# Side chains at the interface of a minibinder and a gene transfer agent protein

The starting design is an 83-residue minibinder that sits against a gene transfer agent protein from Sphingomonas. Its second strand pairs with a target strand, while its first helix lies across the neighboring sheet and loops. All structures and binding changes here are computed, not measured.

Target: MTVRDTILAAIVAALAPLAPEVELEPAGDPIDFPALGITDSGHRVLEREVDITRRVMTVTVDGFVEGEGGLAPTAARNRLHAAVVAALLDDGTLGGTVELIEDADARLFAAQLSSKRRLGFAQDFDVQFTTARADPALAA

Starting design: GVPMETIDQPPGMGDFELIKSIIAAAIRLYNDQNPDAQDRDVFVNFQPEPLPDGDTIFHVRATVRDDKGDVSEHRAKIRVVPQ

Here is the predicted structure of the unmutated complex.
């Protein structure tokens, strides 16, 4: 299992209590709400040293609540968003899986799709970890 | 005028992937006009205008709070073309 897979698994595990549906790289619409999707959005090199490379992985968490007419479920979306951030930033290291995880850009949305309304968010997280210089799959 | 981008909707694309594509396109249009923007919060609201040819124009309103705390509203049109 690559270091990248280990990080994504830790994120899934941390978010699993927050929603009936939590999916890594979701392929279609969720069946149950609230729903969380986790996307690996790539990485950049932070620093290179003799035998190691420090990297920052961007992980995006998408959250969706089901909208209803009348009262907006805005409070439910905002609580879910805050809970996601709190769960991933708890000790700042995903239980020691990474060197640091921090929240980055947030995008909140209200979408009208034909006859239904969806409220949600997309929250980026910057995840710092170190690998062998020539092997991005091998934790160092 | 209001900037516009066209995106394709592949067969089988669900509503959540479509929503993310529309938001990403709207943010690209905003970033093109604001190349120095950093550390910002974006709220995106959009609604459909179905067209007779089967395409849909989504009218987007994005409220952006920049790194100085200033709030602005930006409008865009995202044309979605079913494949």
């Amino acid at each position: 299992m690559t270091v990248r897979d280990t990080i994504l698994a830790a994120i899934v595990a941390a978010l699993a209590p927050l929603a009936p549906e939590v999916e890594l790289e979701p392929a279609g619409d969720p069946i149950d709400f609230p729903a969380l999707g986790i996307t690996d959005s790539g990485h950049r090199v932070l620093e290179r040293e003799v035998d190691i490379t420090r990297r920052v992985m961007t992980v995006t968490v998408d959250g969706f609540v089901e909208g209803e007419g009348g009262l907006a479920p805005t409070a439910a979306r905002n609580r879910l968003h805050a809970a996601v951030v709190a769960a991933l930033l708890d000790d700042g290291t995903l239980g020691g899986t990474v060197e640091l995880i921090e929240d980055a850009d947030a995008r909140l949305f209200a979408a009208q799709l034909s006859s239904k309304r969806r409220l949600g968010f997309a929250q980026d997280f910057d995840v710092q970890f170190t690998t062998a210089r020539a092997d991005p799959a091998l934790a160092a | 005028g209001v900037p516009m981008e066209t995106i394709d909707q592949p067969p089988g694309m669900g509503d959540f992937e479509l929503i993310k594509s529309i938001i990403a396109a709207a943010i690209r249009l905003y970033n093109d006009q604001n190349p120095d923007a950093q550390d910002r919060d974006v709220f995106v609201n959009f609604q459909p205008e179905p067209l007779p040819d089967g395409d849909t124009i989504f009218h987007v309103r994005a409220t952006v709070r920049d790194d100085k705390g200033d709030v602005s509203e930006h409008r865009a049109k995202i044309r979605v073309v079913p494949q």

The binder's Val42, Val44 and Phe46 make backbone hydrogen bonds along target residues Ala106 to Gln112. From the binder's helix, Phe16, Ile19, Ile23 and Ile27 supply nonpolar packing, and Asp15 and Lys20 form salt bridges with target Lys116 and Asp62, respectively. Each trial mutates the incumbent, the best binder so far.

## Trial 1: Phe16Leu and Phe58Leu

Phe16 nestles among target Asp29, Pro30, Phe33, Phe64 and Arg118, while Phe58, on the third strand, touches target Leu113. The two leucines are predicted to weaken binding. The variant cannot be placed reliably, so lost aromatic packing is only a plausible cause.

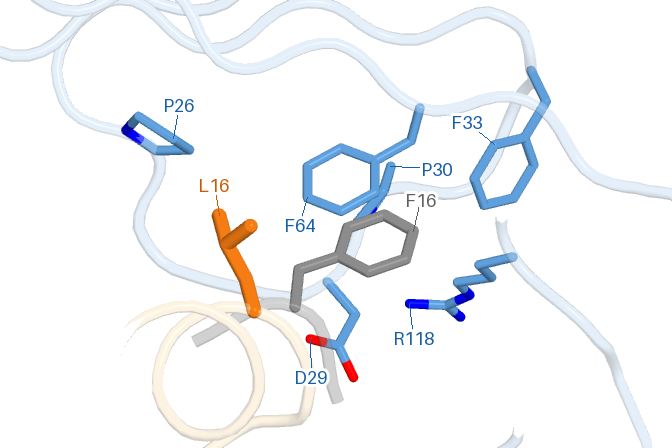
Phe16Leu near target Phe33 and Phe64, with the old side chain gray, the new one orange and target residues blue. In every panel, a dashed line is a polar contact in that particular model; the text counts only contacts that most of the models share.

## Trial 2: Ile19Gln and Arg40Pro

Helix residue Ile19 meets target Phe109, Ala111, Leu113 and Arg118, and strand residue Arg40 grazes target Asp105 and Ala106. This pair is predicted to be harmful, with no dependable pose. Glutamine may be too polar for the patch, or proline may distort the strand.

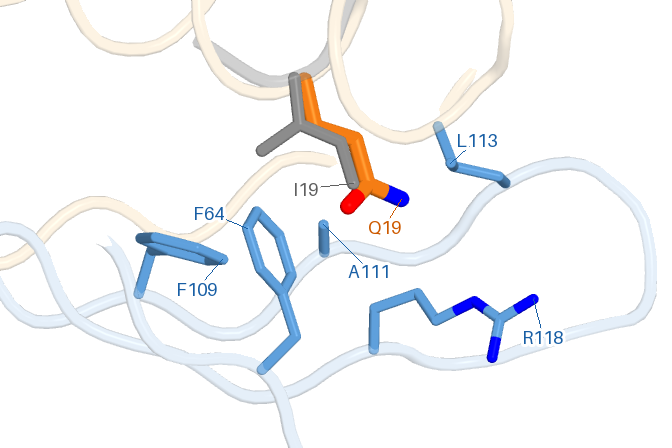
Ile19Gln, overlaid on the incumbent's pose, near target Phe109, Ala111 and Leu113.

## Trial 3: Arg40Trp

Here Arg40, lightly touching target Asp105 and Ala106, changes alone. Tryptophan is predicted to weaken binding. Its placement is uncertain, and the arginine's sparse contacts do not explain the loss.

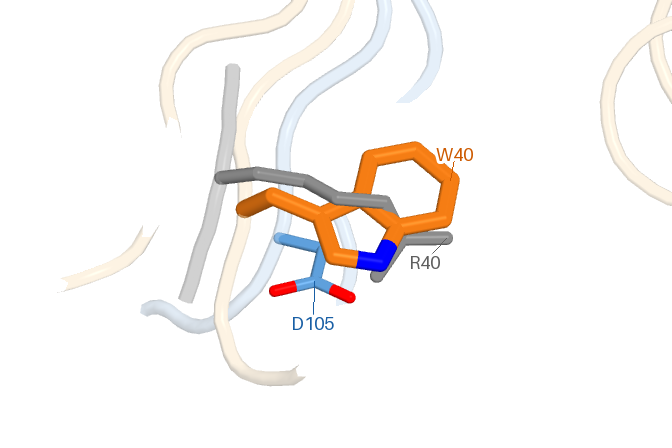
Arg40Trp beside target Asp105.

## Trial 4: Asp39Val and Val42Phe

Loop residue Asp39 lies near another negative charge, target Asp105, and Val42 pairs with target Ala106 and Leu108. Together the mutations are predicted to strengthen binding greatly, and both enter the incumbent.

Phe42 keeps the backbone bonds and adds packing against target Arg107, as does binder Ile23. Binder Arg40 gains a backbone bond to target Ala106, and binder Asp15 switches its salt bridge from target Lys116 to Arg118. Relieved repulsion and added packing could both contribute, but neither is isolated.

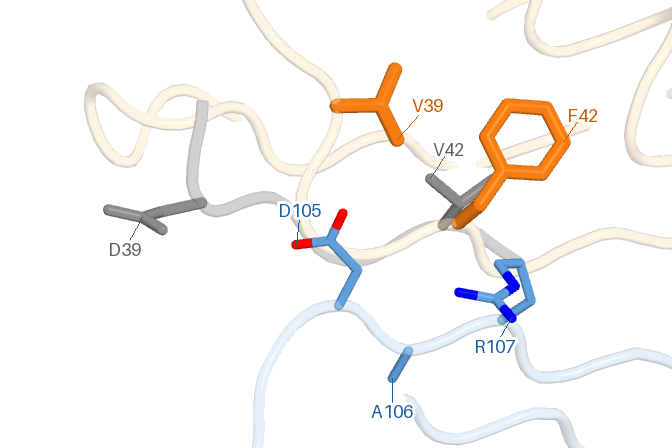
Val42Phe and Asp39Val with target Asp105, Ala106 and Arg107.

## Trial 5: Gly14Asp and Phe43Tyr

Gly14, in a loop, brushes target Asp29, and strand residue Phe43 rests on target Leu108. The combination is predicted to be very harmful and yields no trustworthy pose. One possible cause is repulsion between the new aspartate and target Asp29.

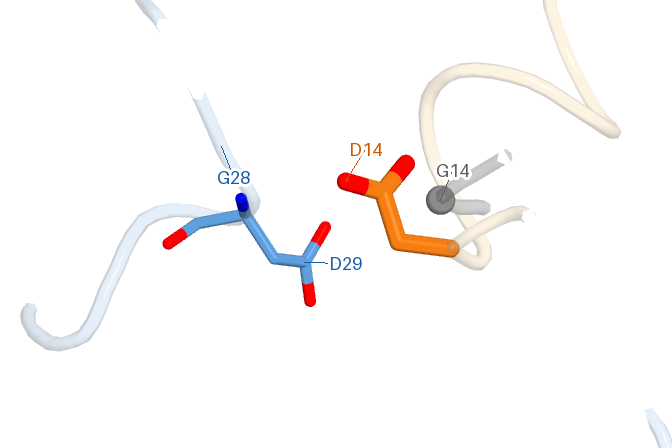
Gly14Asp next to target Gly28 and Asp29.

## Trial 6: Phe46Ile

Phe46 bonds to the backbone of target Ala110 and Gln112 and leans on Ala111. Isoleucine is predicted to be helpful and is carried forward. The contacts are unchanged, so the gain may reflect how well β-branched residues suit strands.

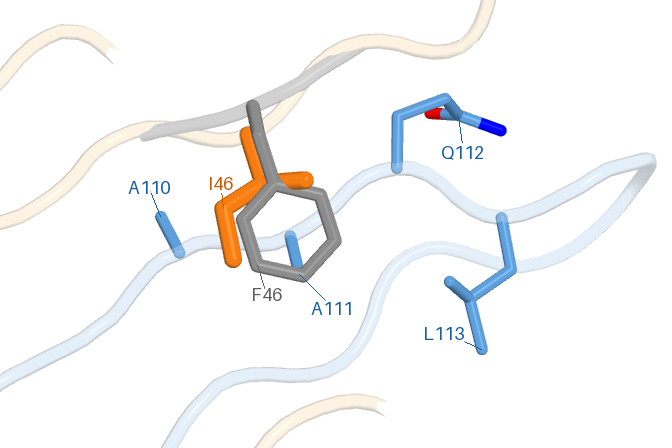
Phe46Ile along target Ala110 to Leu113.

## Trial 7: Phe16Leu

This mutation alone removes the ring lying against target Pro30, Phe33 and Phe64. It is predicted to weaken binding. Leucine retains the backbone hydrogen bond to target Asp29 but stops packing against that residue and Phe33, suggesting it is too small for the pocket.

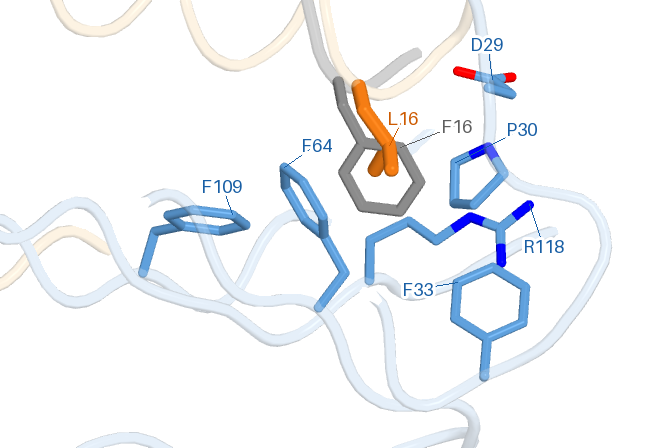
Phe16Leu among target Asp29, Pro30, Phe33 and Phe64.

## Trial 8: Phe16Leu and Asn45Glu

The same pocket mutation comes with one at strand residue Asn45, which skims target Ala110 and Arg117. The pair is predicted to be harmful. Leu16 packs only against target Phe64, and Glu45 makes little contact. Binder Asp15 regains its salt bridge to target Lys116, apparently without offsetting the emptier pocket.

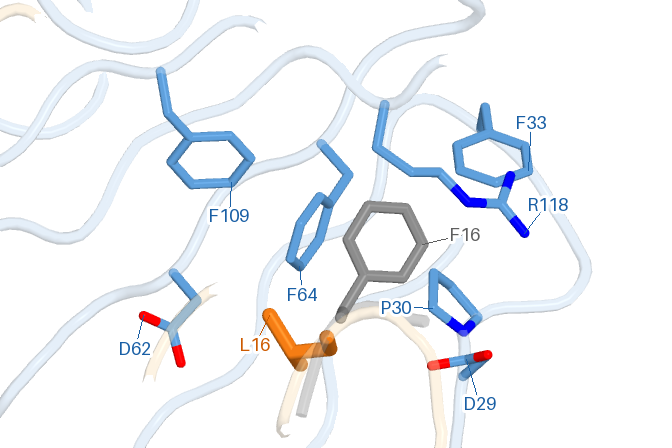
Phe16Leu with target Phe33, Asp62 and Phe64.

## Trial 9: Arg40Ala and Ile46Met

In the incumbent, Arg40 forms a salt bridge with target Asp105 and a backbone bond with Ala106, while Ile46 touches target Ala111. Replacing both is predicted to weaken binding sharply. Met46 preserves its position's contacts, but Ala40 loses both interactions, making it the likelier cause.

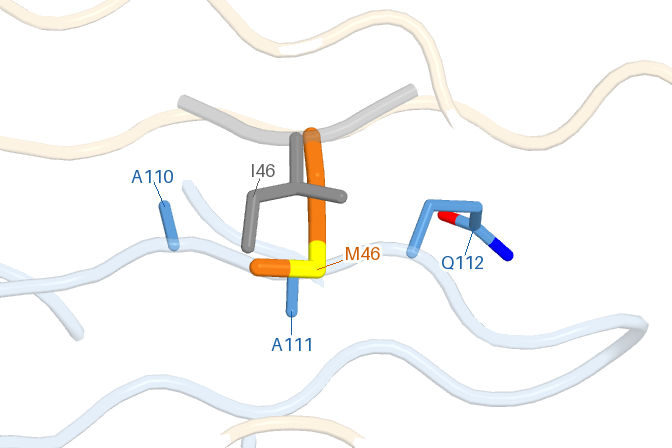
Ile46Met beside target Ala110, Ala111 and Gln112.

## Trial 10: Ile46Arg and Phe58Val

Ile46 and Phe58 cover target Ala111 and Leu113, respectively. These mutations are predicted to be very harmful. No reliable pose emerges, though adding a charge and shrinking a side chain could both spoil this nonpolar corner.

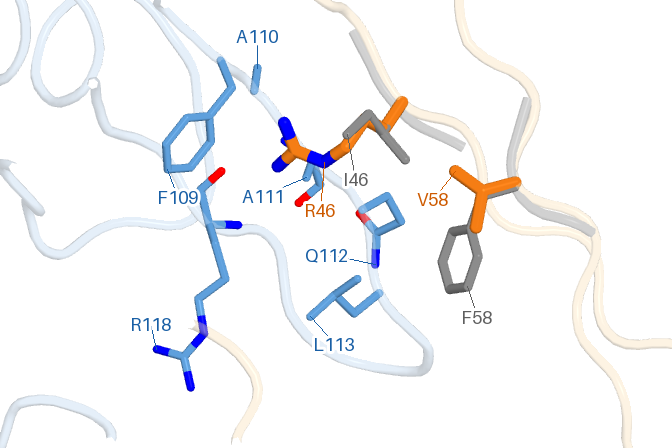
Ile46Arg and Phe58Val, overlaid on the incumbent's pose, near target Ala111 and Leu113.

## Trial 11: Arg40Asn and Phe58Trp

Arg40 engages target Asp105 and Ala106, and Phe58 contacts target Leu113. Binding is predicted to weaken greatly, with the binder's placement unresolved. Asparagine cannot supply the salt bridge, and tryptophan may be too bulky.

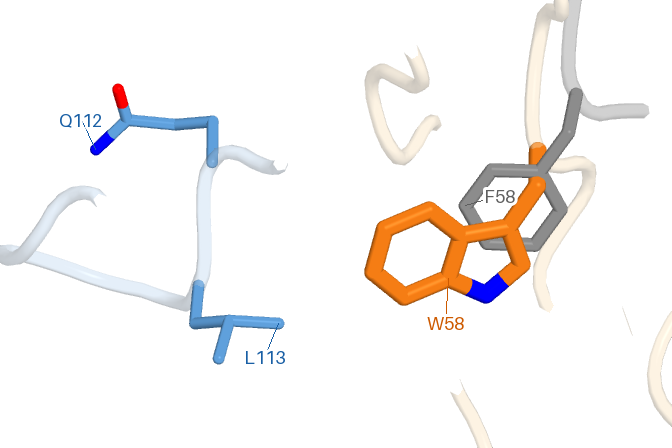
Phe58Trp near target Gln112 and Leu113.

## Trial 12: Asp15Ile and Arg40Leu

Asp15 pairs with target Arg118, touches Leu113 and makes a backbone hydrogen bond to Asp29 despite their like charges. Arg40 pairs with target Asp105. The double mutation is predicted to be severely harmful. The new contacts are uncertain, but losing both salt bridges probably outweighs any relief from repulsion.

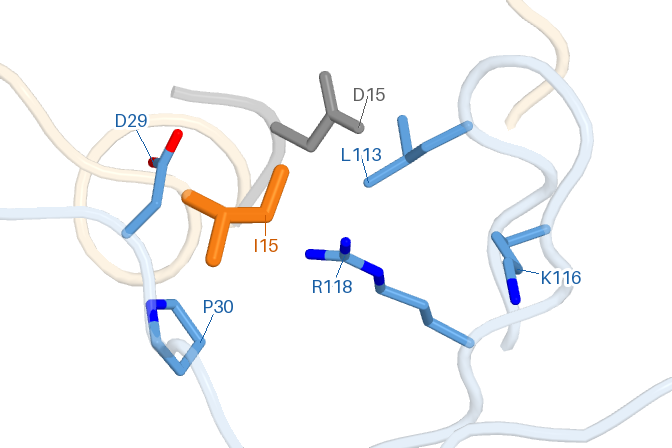
Asp15Ile among target Asp29, Leu113, Lys116 and Arg118.

## Trial 13: Arg40Leu and Pro48His

At opposite ends of the pairing strand, Arg40 holds target Asp105 and Pro48 rests against target Gln112. Changing both is predicted to weaken binding substantially, and no convincing pose results. The missing positive charge is again a suspect, although histidine may contribute.

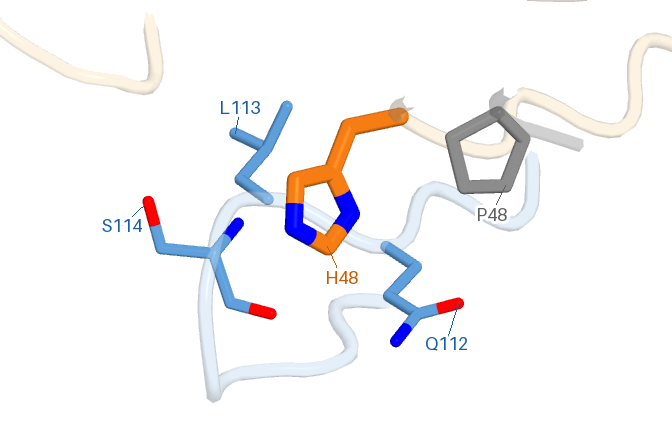
Pro48His near target Gln112, Leu113 and Ser114.

## Trial 14: Ile27Asp

Ile27 reaches from the helix to target Arg107. Aspartate here is predicted to be very harmful, even though it keeps that contact and adds a salt bridge. The ion pair may not repay the cost of stripping water from a carboxylate and losing nonpolar surface.

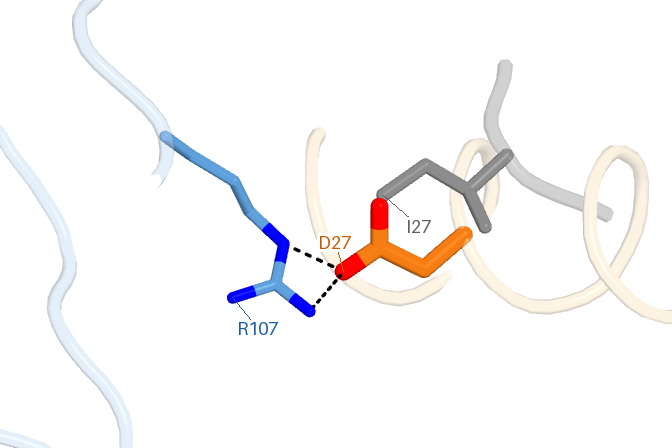
Ile27Asp beside target Arg107.

## Trial 15: Phe16Leu and Asp41Arg

Phe16 fills the pocket at target Phe33 and Phe64, whereas strand residue Asp41 hardly reaches target Ala106. The pair is predicted to weaken binding greatly. Leu16 loses target Phe33, Arg41 adds no contact, and binder Ile23 comes away from target Arg107. Reduced packing probably contributes.

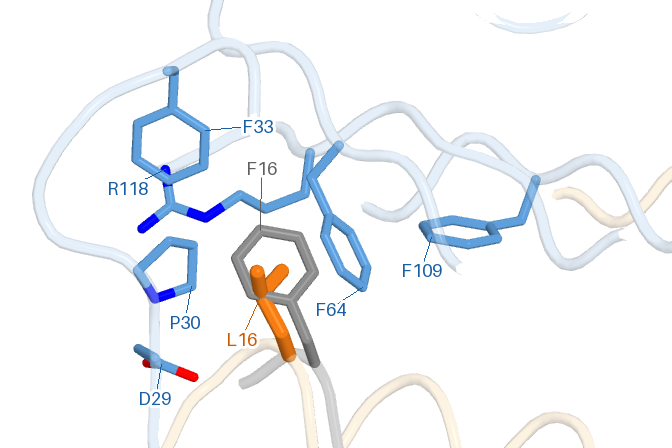
Phe16Leu with target Phe33, Phe64 and Phe109.

## Trial 16: Arg40Ala and Val44Ile

Arg40 bonds to target Asp105 and Ala106, while Val44 pairs with target Leu108 and Ala110 and touches Phe109. These changes are predicted to be highly harmful. Ile44 keeps the valine's contacts, but Ala40 loses both bonds and binder Ile23 leaves target Arg107, which may account for the drop.

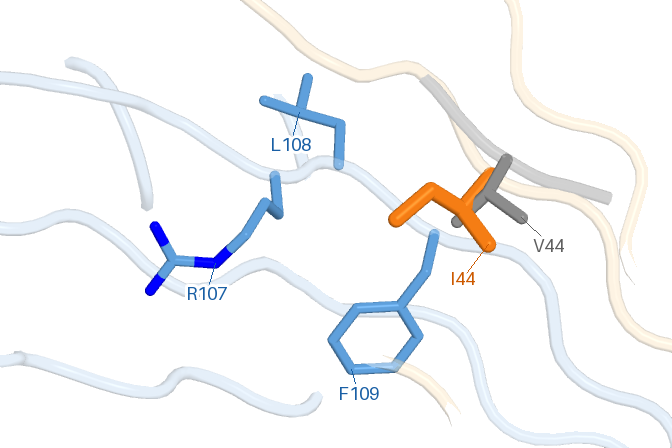
Val44Ile along target Arg107, Leu108 and Phe109.

## Trial 17: Ile27Thr

Threonine replaces the isoleucine lying against target Arg107 and is predicted to weaken binding. That contact nearly vanishes, although binder Ile19 and Phe42 gain packing with target Phe64 and Asp105, respectively. Taken with the aspartate result, this suggests position 27 needs nonpolar bulk.

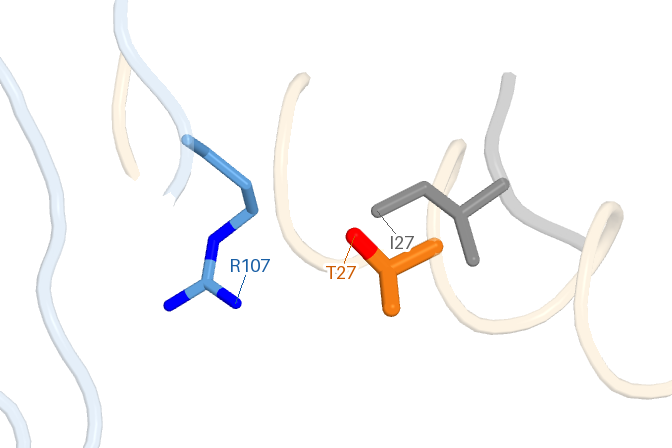
Ile27Thr beside target Arg107.

## Trial 18: Phe43Glu

Phe43 sits against target Leu108. Glutamate is predicted to be helpful and joins the incumbent. It maintains that packing and reaches Arg77 on a target helix, forming a salt bridge that likely explains the gain.

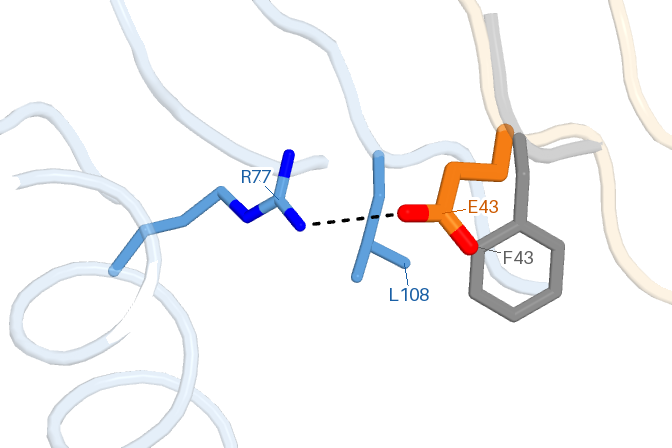
Phe43Glu with target Arg77 and Leu108.

## Trial 19: Asp41Arg and Val44Ala

Asp41 only grazes target Ala106, and Val44 contacts target Phe109. Together the mutations are predicted to strengthen binding, and both are kept. Arg41 packs against target Leu108, while Ala44 retains its backbone bonds but loses target Phe109. The new packing may help, but Arg41 also appears in a losing pair in trial 15, so neither mutation earns sole credit.

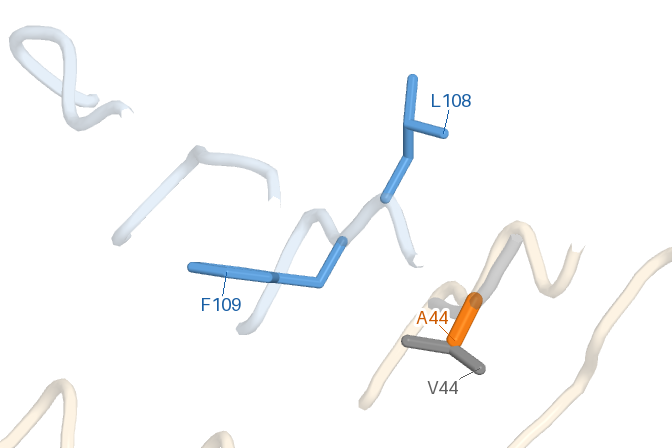
Val44Ala near target Leu108 and Phe109.

## What this target wants

The best design carries Asp39Val, Asp41Arg, Val42Phe, Phe43Glu, Val44Ala and Phe46Ile. Its interface is modelled with confidence, and it is predicted to bind far more strongly than the start.

Best design: GVPMETIDQPPGMGDFELIKSIIAAAIRLYNDQNPDAQVRRFEANIQPEPLPDGDTIFHVRATVRDDKGDVSEHRAKIRVVPQ

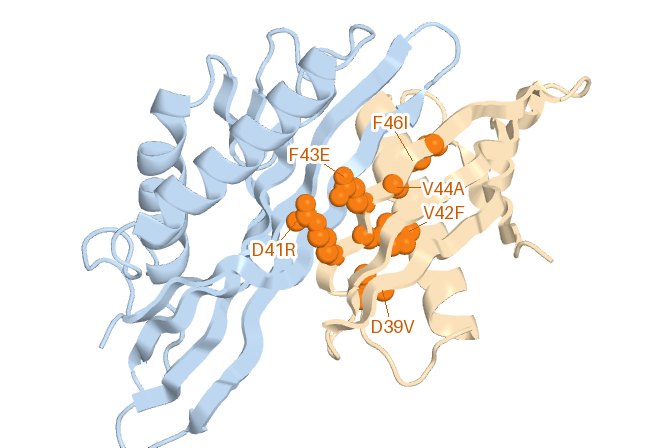
The whole complex, with the target pale blue, the binder pale orange and side chains that differ from the start as orange spheres.

The predictions favor a binder strand whose positions 40, 42, 44 and 46 pair with the backbone of target Ala106 to Gln112. Along it, they favor Arg40 facing target Asp105, Glu43 facing target Arg77, and isoleucine over phenylalanine at 46. The binder's Val39 with Phe42, and Arg41 with Ala44, are supported only as pairs.

On the binder's helix, they favor aromatic Phe16 in the pocket at target Phe33 and Phe64, and nonpolar Ile27 against target Arg107. Keeping binder Asp15, Ile19, Pro48 and Phe58 looks prudent, though none is changed alone.

The predictions argue against replacing binder Arg40, shrinking Phe16 or making position 27 polar, even when that offers a salt bridge.